A minibinder against a Bifidobacterium citrate lyase holo-[acyl-carrier protein] synthase

The starting design was a 65-residue minibinder that lay edge to edge with a beta strand of its target, citrate lyase holo-[acyl-carrier protein] synthase from Bifidobacterium. All structures and binding effects described here were computed, not measured.

Target sequence: MILDSGQPQSLEAILEGRQWREDAQRSLMDEFPESTVVAIKLNTPGAIKTNAALRAIFRAGLAEFADRAQDEGFCDERWHVYISRATGPEAFVVYKDDWRWVKAVAVRFEDASAMGRLFDIDVMRHGQVGQLSRTDLGMPQRRCLVCSRPAKECARSQTHSAQELKEAVERRYLDYCGTAARRLRCAAKLSGDRAGRASVDGANPAPTEEFGHV

Starting binder: MRVRRIIFEFSPSDPDIEVTVSWRGFTLTVPPDGRAKEVTAAPRGVRAFVTEEDGRVRLEIEIED

Predicted structure:
Amino acid sequence: MILDSGQPQSLEAILEGRQWREDAQRSLMDEFPESTVVAIKLNTPGAIKTNAALRAIFRAGLAEFADRAQDEGFCDERWHVYISRATGPEAFVVYKDDWRWVKAVAVRFEDASAMGRLFDIDVMRHGQVGQLSRTDLGMPQRRCLVCSRPAKECARSQTHSAQELKEAVERRYLDYCGTAARRLRCAAKLSGDRAGRASVDGANPAPTEEFGHV
Amino acid sequence: MRVRRIIFEFSPSDPDIEVTVSWRGFTLTVPPDGRAKEVTAAPRGVRAFVTEEDGRVRLEIEIED
């Protein structure tokens, strides 16, 4: 299973990573005080926070989010960063657009994308306390990975075992892989071609779905 | 012309860091064992500096608007 491969992270390392993220967010807000800062990360169960599959999922989600942002017509600062940490992949993007609009797009991505439920996208701006929430926009709470209850309620009551949560992630990943394979076969037949094929992601050093539409 | 400076600090407990910065279609990757050196992107002015002090790694990214 994808959540069984990699180096487990201690609680101390995870908490240190949270502090690091908060500091990074503050630095970005100070440098872009008139803009919206977006922090993108995975929210997966268990102590393994990164591996090749999780990094590939993360990069694919970044590309999809960038496509959604482009379709909405967001005006970015043209600055993006990806940071691969032992405690998980992280990304930061800065947009000139209103933070409520940016949050609405982030919520739609999290809810509608095949792997979106595994993402946790924080949206914030300089001079505001905390990040925007779904309830600030009148949008539904996140749903549990396993059932239809709000995720916070399931987590608080410990309704599902760690194994059940990991299996739910695995099922979503397998469904995503099946759908992606079907889409790739369809696209290949329609285009019939070549350039984007580039040895199927080059020398296959790593999955290379660059952030955004290169 | 504005120069922005973004700073990331890492603890020694996270030694296998990989950082990739994309700016205006140019991509800069800073290796985890990088030295205190400047890596200059094309004419659009992205520079990265990696320094180490007291076991903490500091990555400074300069962006020229």
């Amino acid at each position: 299973m994808i959540l069984d491969s990699g180096q487990p992270q201690s609680l101390e390392a995870i908490l240190e990573g949270r502090q690091w993220r908060e500091d990074a967010q503050r630095s970005l807000m100070d440098e872009f005080p008139e803009s919206t800062v977006v922090a993108i990360k995975l929210n997966t169960p268990g102590a393994i926070k990164t591996n090749a599959a999780l990094r590939a999922i993360f990069r694919a989600g970044l590309a999809e989010f960038a496509d959604r942002a482009q379709d909405e017509g967001f005006c970015d600062e043209r600055w993006h960063v990806y940071i691969s940490r032992a405690t998980g992949p992280e990304a930061f993007v800065v947009y000139k657009d209103d933070w409520r609009w940016v949050k609405a797009v982030a919520v739609r991505f999290e809810d509608a994308s095949a792997m979106g439920r595994l993402f946790d996208i924080d949206v914030m701006r300089h001079g505001q306390v905390g990040q925007l929430s779904r309830t600030d926009l009148g949008m539904p709470q996140r749903r549990c990975l396993v059932c239809s209850r709000p995720a916070k309620e399931c987590a608080r009551s410990q309704t599902h075992s760690a194994q059940e949560l990991k299996e739910a992630v695995e099922r979503r990943y397998l469904d995503y892989c099946g759908t992606a394979a079907r889409r790739l076969r369809c696209a290949a037949k329609l285009s019939g071609d070549r350039a984007g094929r580039a040895s199927v992601d080059g020398a296959n050093p790593a999955p290379t779905e660059e952030f955004g539409h290169v | 012309m504005r120069v922005r400076r973004i700073i990331f600090e890492f603890s020694p407990s996270d030694p296998d860091i990989e950082v990739t910065v994309s700016w205006r279609g140019f991509t800069l990757t800073v290796p985890p064992d990088g030295r205190a050196k400047e890596v200059t992107a094309a004419p659009r002015g992205v520079r990265a500096f990696v320094t180490e002090e007291d076991g903490r790694v500091r990555l400074e990214i300069e962006i020229e608007d």

The binder's second strand made backbone hydrogen bonds to target R78, H80, Y82 and S84. Its first strand laid I6, F8 and F10 across a hydrophobic surface formed by target W20, A24, L28, F32, W79, I83 and F92. At one end, binder D14 formed a salt bridge with target R85, and at the other, binder W23 and I63 rested against target W79. Each mutant was built on and compared with the template, meaning the best design up to that point.

The binder mutation F10V was expected to reduce affinity. F10 had packed against target W20 and I83, and with valine the binder could not be placed reliably. A short, branched side chain probably cannot fill the space the ring occupied. The template kept F10.

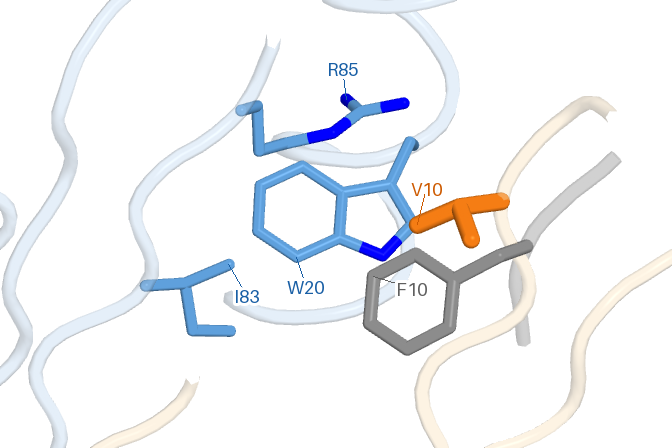
F10V near target W20, I83 and R85, with the old side chain in gray, the new one in orange and target residues in blue. Dashes in these pictures mark polar contacts in a single prediction; the description keeps to bonds found in a majority of the models.

D14E was expected to enhance affinity, and it became the template. The binder's loop kept its salt bridge to target R85, but lost its packing against that residue and a hydrogen bond to the backbone of target A86. Binder V21 also left target V81. Glutamate's extra reach may make the charge pair more comfortable, though these contacts do not explain the gain.

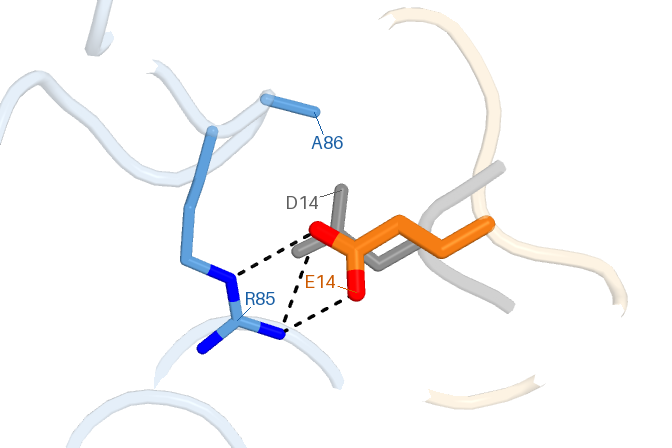
D14E beside target R85 and A86.

With I6V, predicted affinity stayed about the same. The smaller side chain still touched target L28 and W79 but no longer reached F32, while binder W23 gained contact with target R78. This position apparently could spare a methyl group, but I6 stayed.

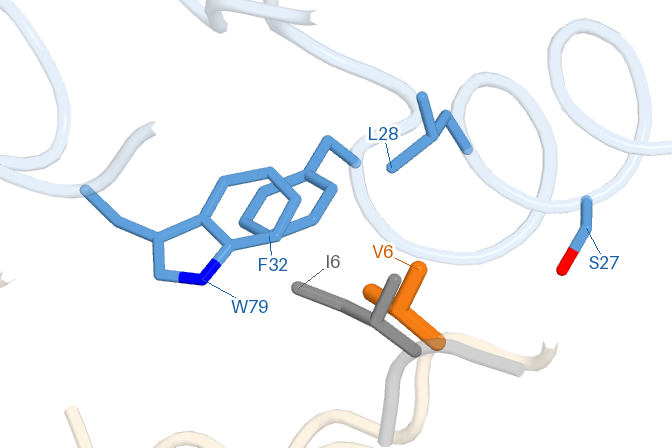
I6V with target S27, L28, F32 and W79.

F10Y was expected to reduce affinity sharply and was dropped. In the template, F10 nestled against target W20, I83 and R85, whereas the tyrosine mutant had no dependable binding position. Taken with the valine result, this suggests a close-fitting site that needs the ring but cannot accommodate an added polar hydroxyl.

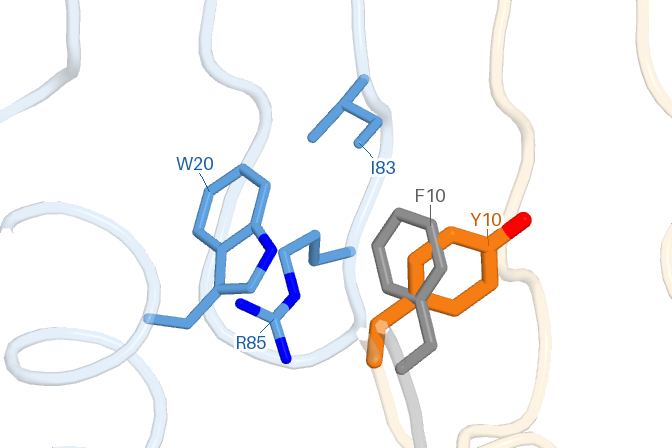
F10Y among target W20, I83 and R85.

Affinity was also expected to fall with E18L, which was not kept. Both residues made the same backbone pairing with target S84. Elsewhere, binder I6 picked up target E31, and binder D65 moved away from the like-charged target E77. None of this accounts for the loss, although a polar residue may simply suit this strand position better.

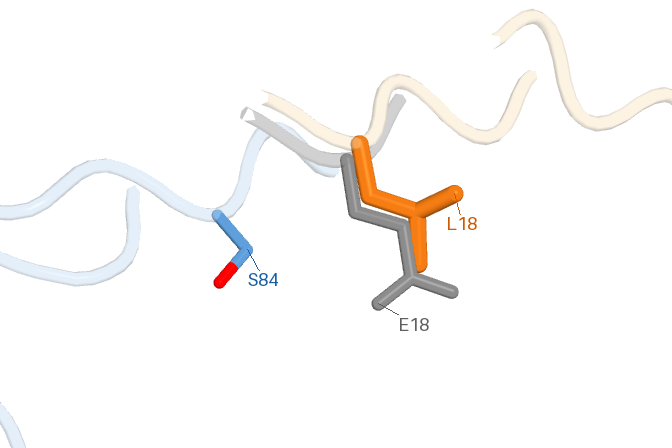
E18L next to target S84.

The next mutant combined R4Y, T20I, S22T and D65E, and together they were expected to enhance affinity. Binder Y4 gave up the arginine's hydrogen bond to the backbone of target E31, but still packed against E31 and F32 and added packing and a hydrogen bond with target R78. Binder D65 had sat near the negative target E77, whereas E65 formed a salt bridge with R78.

Binder I20 and T22 preserved their predecessors' contacts with target Y82 and H80, respectively, and both are beta-branched residues that suit a strand. Binder R24 lost its backbone pairing with target R78, but also the crowding of their positive charges. Binder E14 regained the bond to target A86, and binder E18 touched target Y82. Better charge matching around R78 is a plausible explanation, but no single mutation can take the credit. All four entered the template.

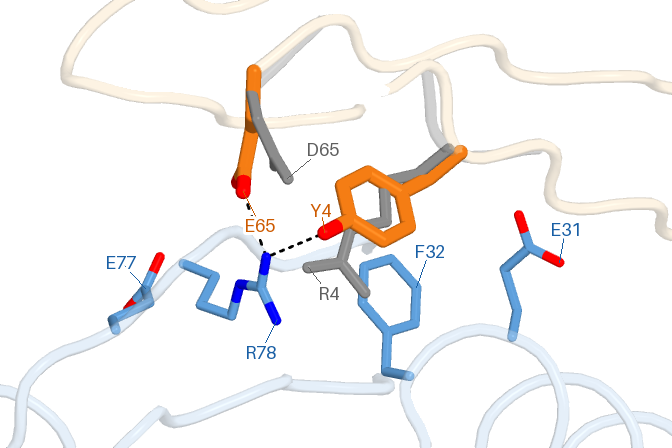
R4Y and D65E with target E31, F32, E77 and R78.

V3I left the expected affinity essentially unchanged. Either side chain only grazed target E31, so the added carbon had little to work with, and V3 remained.

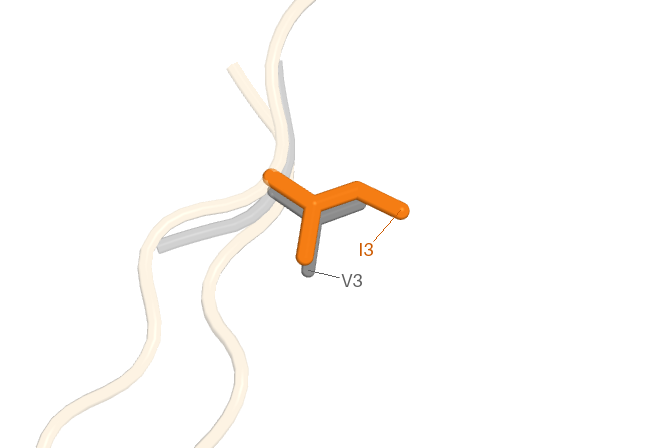
V3I, with no target residue close enough to be drawn.

I63L was expected to enhance affinity and was carried forward. Leucine, like isoleucine, packed against target W79. Binder V21 now joined it there and binder W23 gained contact with target R78, while binder E18 left target Y82. Moving the branch one carbon farther from the backbone may have let the hydrophobic cluster settle more snugly around the tryptophan.

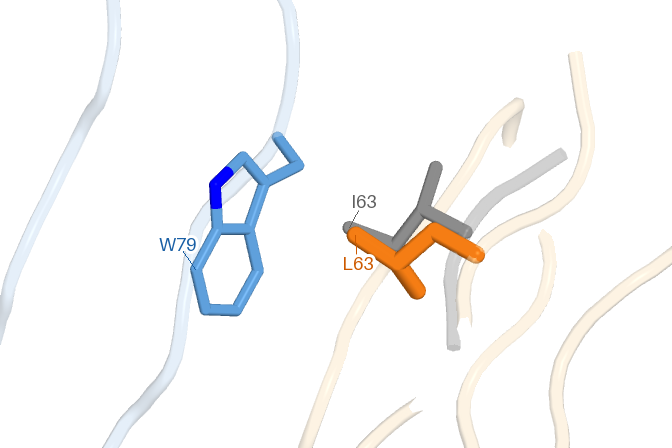
I63L beside target W79.

A large drop in affinity was expected from W23A. The binder's tryptophan had lain against target R78 and W79, and without it no trustworthy bound arrangement emerged. An indole offers a broad face to both arginine and aromatic neighbors, which a methyl group is unlikely to replace. W23 stayed.

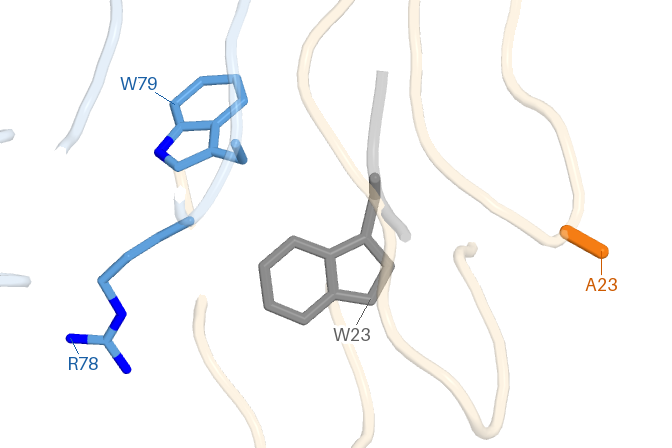
W23A laid onto the earlier design's pose, with target R78 and W79.

L63E was expected to reduce affinity greatly and was discarded. Unlike leucine, glutamate made no lasting contact with target W79 or any other target residue. Hydrogen bonds from binder Y4, R5 and E14 to target R78, E31 and A86, respectively, disappeared. New contacts formed, including binder Y4 with target W79, but evidently did not compensate. A charge is probably a poor fit in this hydrophobic cluster.

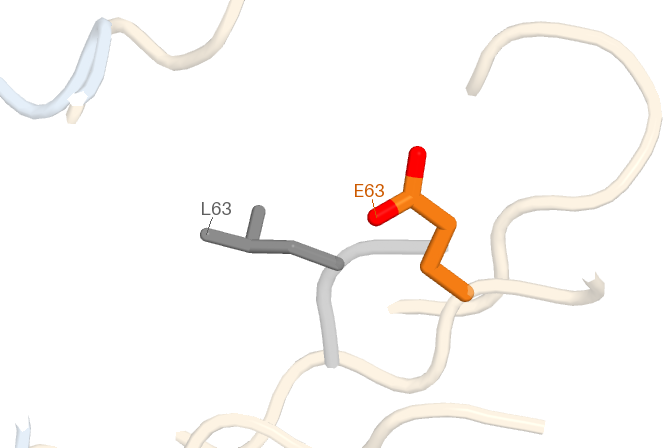
L63E, with the old binder laid onto the new pose and no target residue close enough to be drawn.

For L63V, too, the expected reduction in affinity was large. Valine still touched target W79, but the binder shifted. Binder V21 lost W79, binder Y4 and E14 lost their hydrogen bonds to target R78 and A86, and binder R24 came up against the like-charged R78. Position 63 therefore seems to need enough reach as well as hydrophobicity, and L63 was retained.

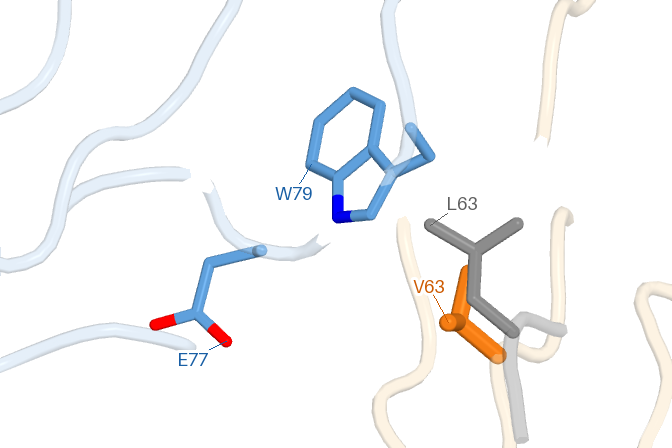
L63V near target E77 and W79, with the old binder laid onto the new pose.

E9P was expected to reduce affinity steeply. Binder E9 had hydrogen-bonded to target W20 through its backbone, and the proline mutant could not be positioned with any certainty. Proline lacks an amide hydrogen and fits strands poorly, so it may have disturbed both that bond and the flanking binder residues F8 and F10. The template kept E9.

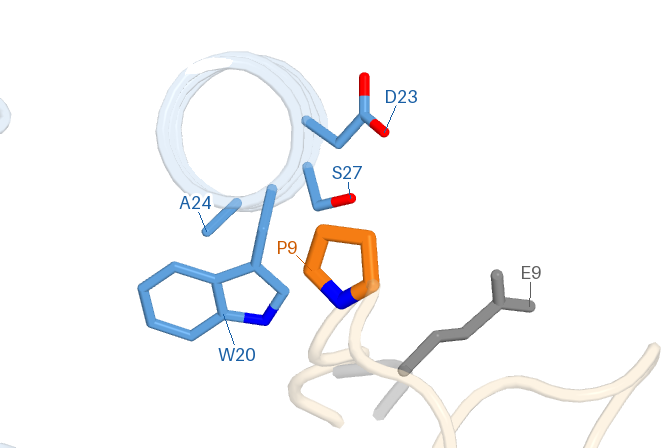
E9P near target W20, D23, A24 and S27.

No real change in affinity was expected from R24K. By this stage the binder's loop residue had no persistent contact with the target, and lysine, with the same charge, made none either. R24 stayed.

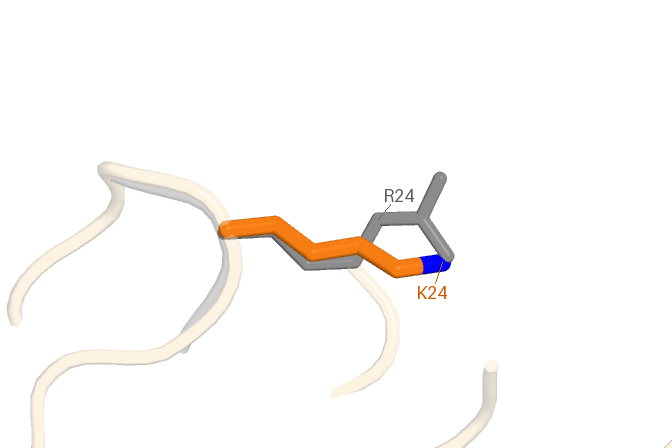
R24K, with no target residue near enough to show.

A42E was likewise predicted to be neutral for affinity and was not adopted. Neither residue engaged the target from this binder loop, which probably explains why a new charge was tolerated.

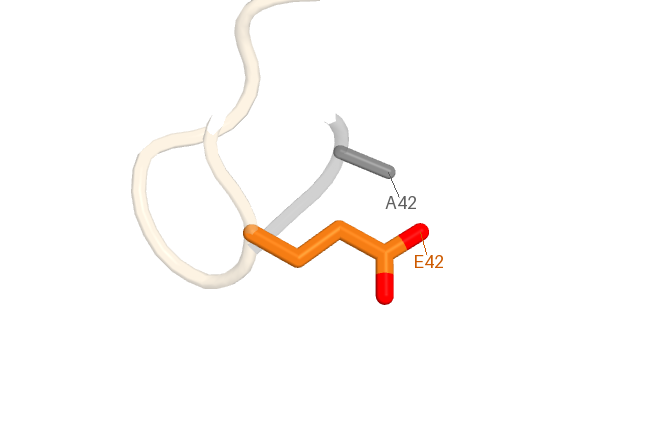
A42E, with no target residue within drawing range.

Together, Y4W, I6F, E14W and E18N were expected to reduce affinity severely, and the set was dropped. In the template, binder Y4 hydrogen-bonded to target R78, I6 fitted among target L28, F32 and W79, E14 paired with target R85, and E18 with the backbone of target S84. The mutant had no credible placement. Bulkier rings may have crowded the interface, and tryptophan cannot form the R85 salt bridge, but the individual effects cannot be separated.

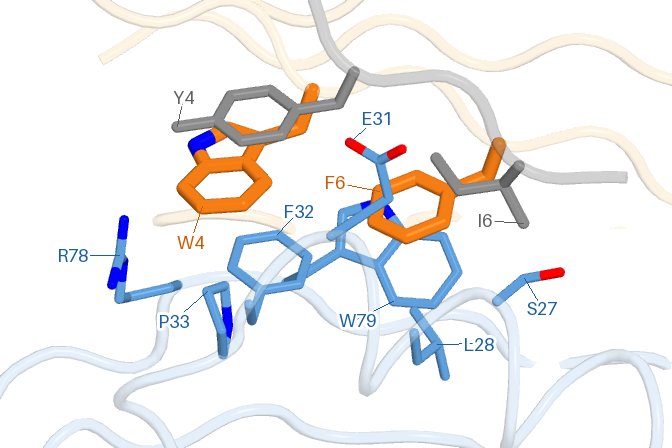
I6F and Y4W with target S27, L28, E31, F32, P33, R78 and W79.

T29A was expected to enhance affinity and became the template. Neither threonine nor alanine made sustained contact with the target from the binder's third strand, so the contacts leave this gain unexplained.

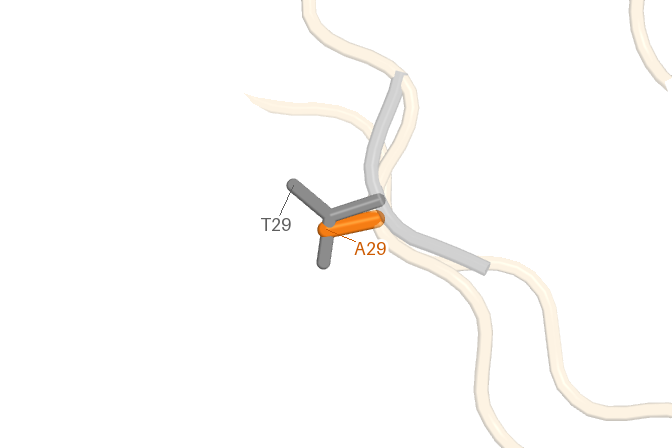
T29A, with no target residue close enough to appear.

That mutant was the best design overall, carrying R4Y, D14E, T20I, S22T, T29A, I63L and D65E. Its interface was confidently modelled, and its predicted affinity was far above that of the starting design.

Final binder: MRVYRIIFEFSPSEPDIEVIVTWRGFTLAVPPDGRAKEVTAAPRGVRAFVTEEDGRVRLEIELEE

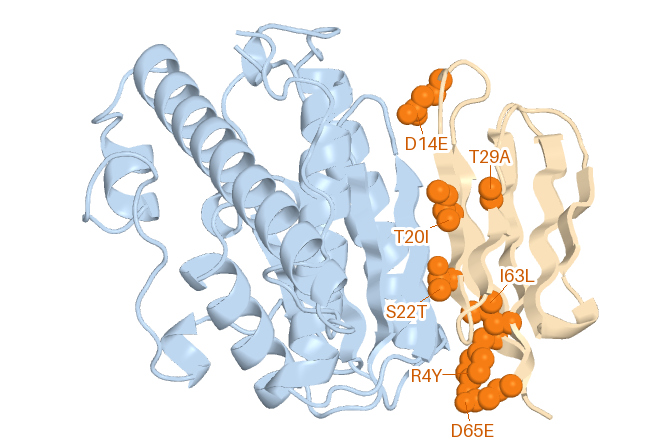
The final complex, with the target in pale blue, the binder in pale orange and side chains that differ from the start as orange spheres.

For this target, the predictions favor a binder strand paired with target H80, Y82 and S84, with hydrophobic side chains alongside. Binder position 10 did best as phenylalanine against target W20 and I83, next to the extensively packed but never varied F8. Around target W79, the preferred binder residues were tryptophan at 23, leucine at 63 and a modest aliphatic side chain at 6.

At the edges, the predictions favor acidic binder residues facing target arginines: E14 with R85, E65 with R78, and E18, which reached R59 in the final model. Binder Y4 also engaged target R78, though it and E65 were introduced only as part of a group. They argue against valine or tyrosine at binder position 10, alanine at 23, a short or charged residue at 63, leucine at 18 and proline at 9.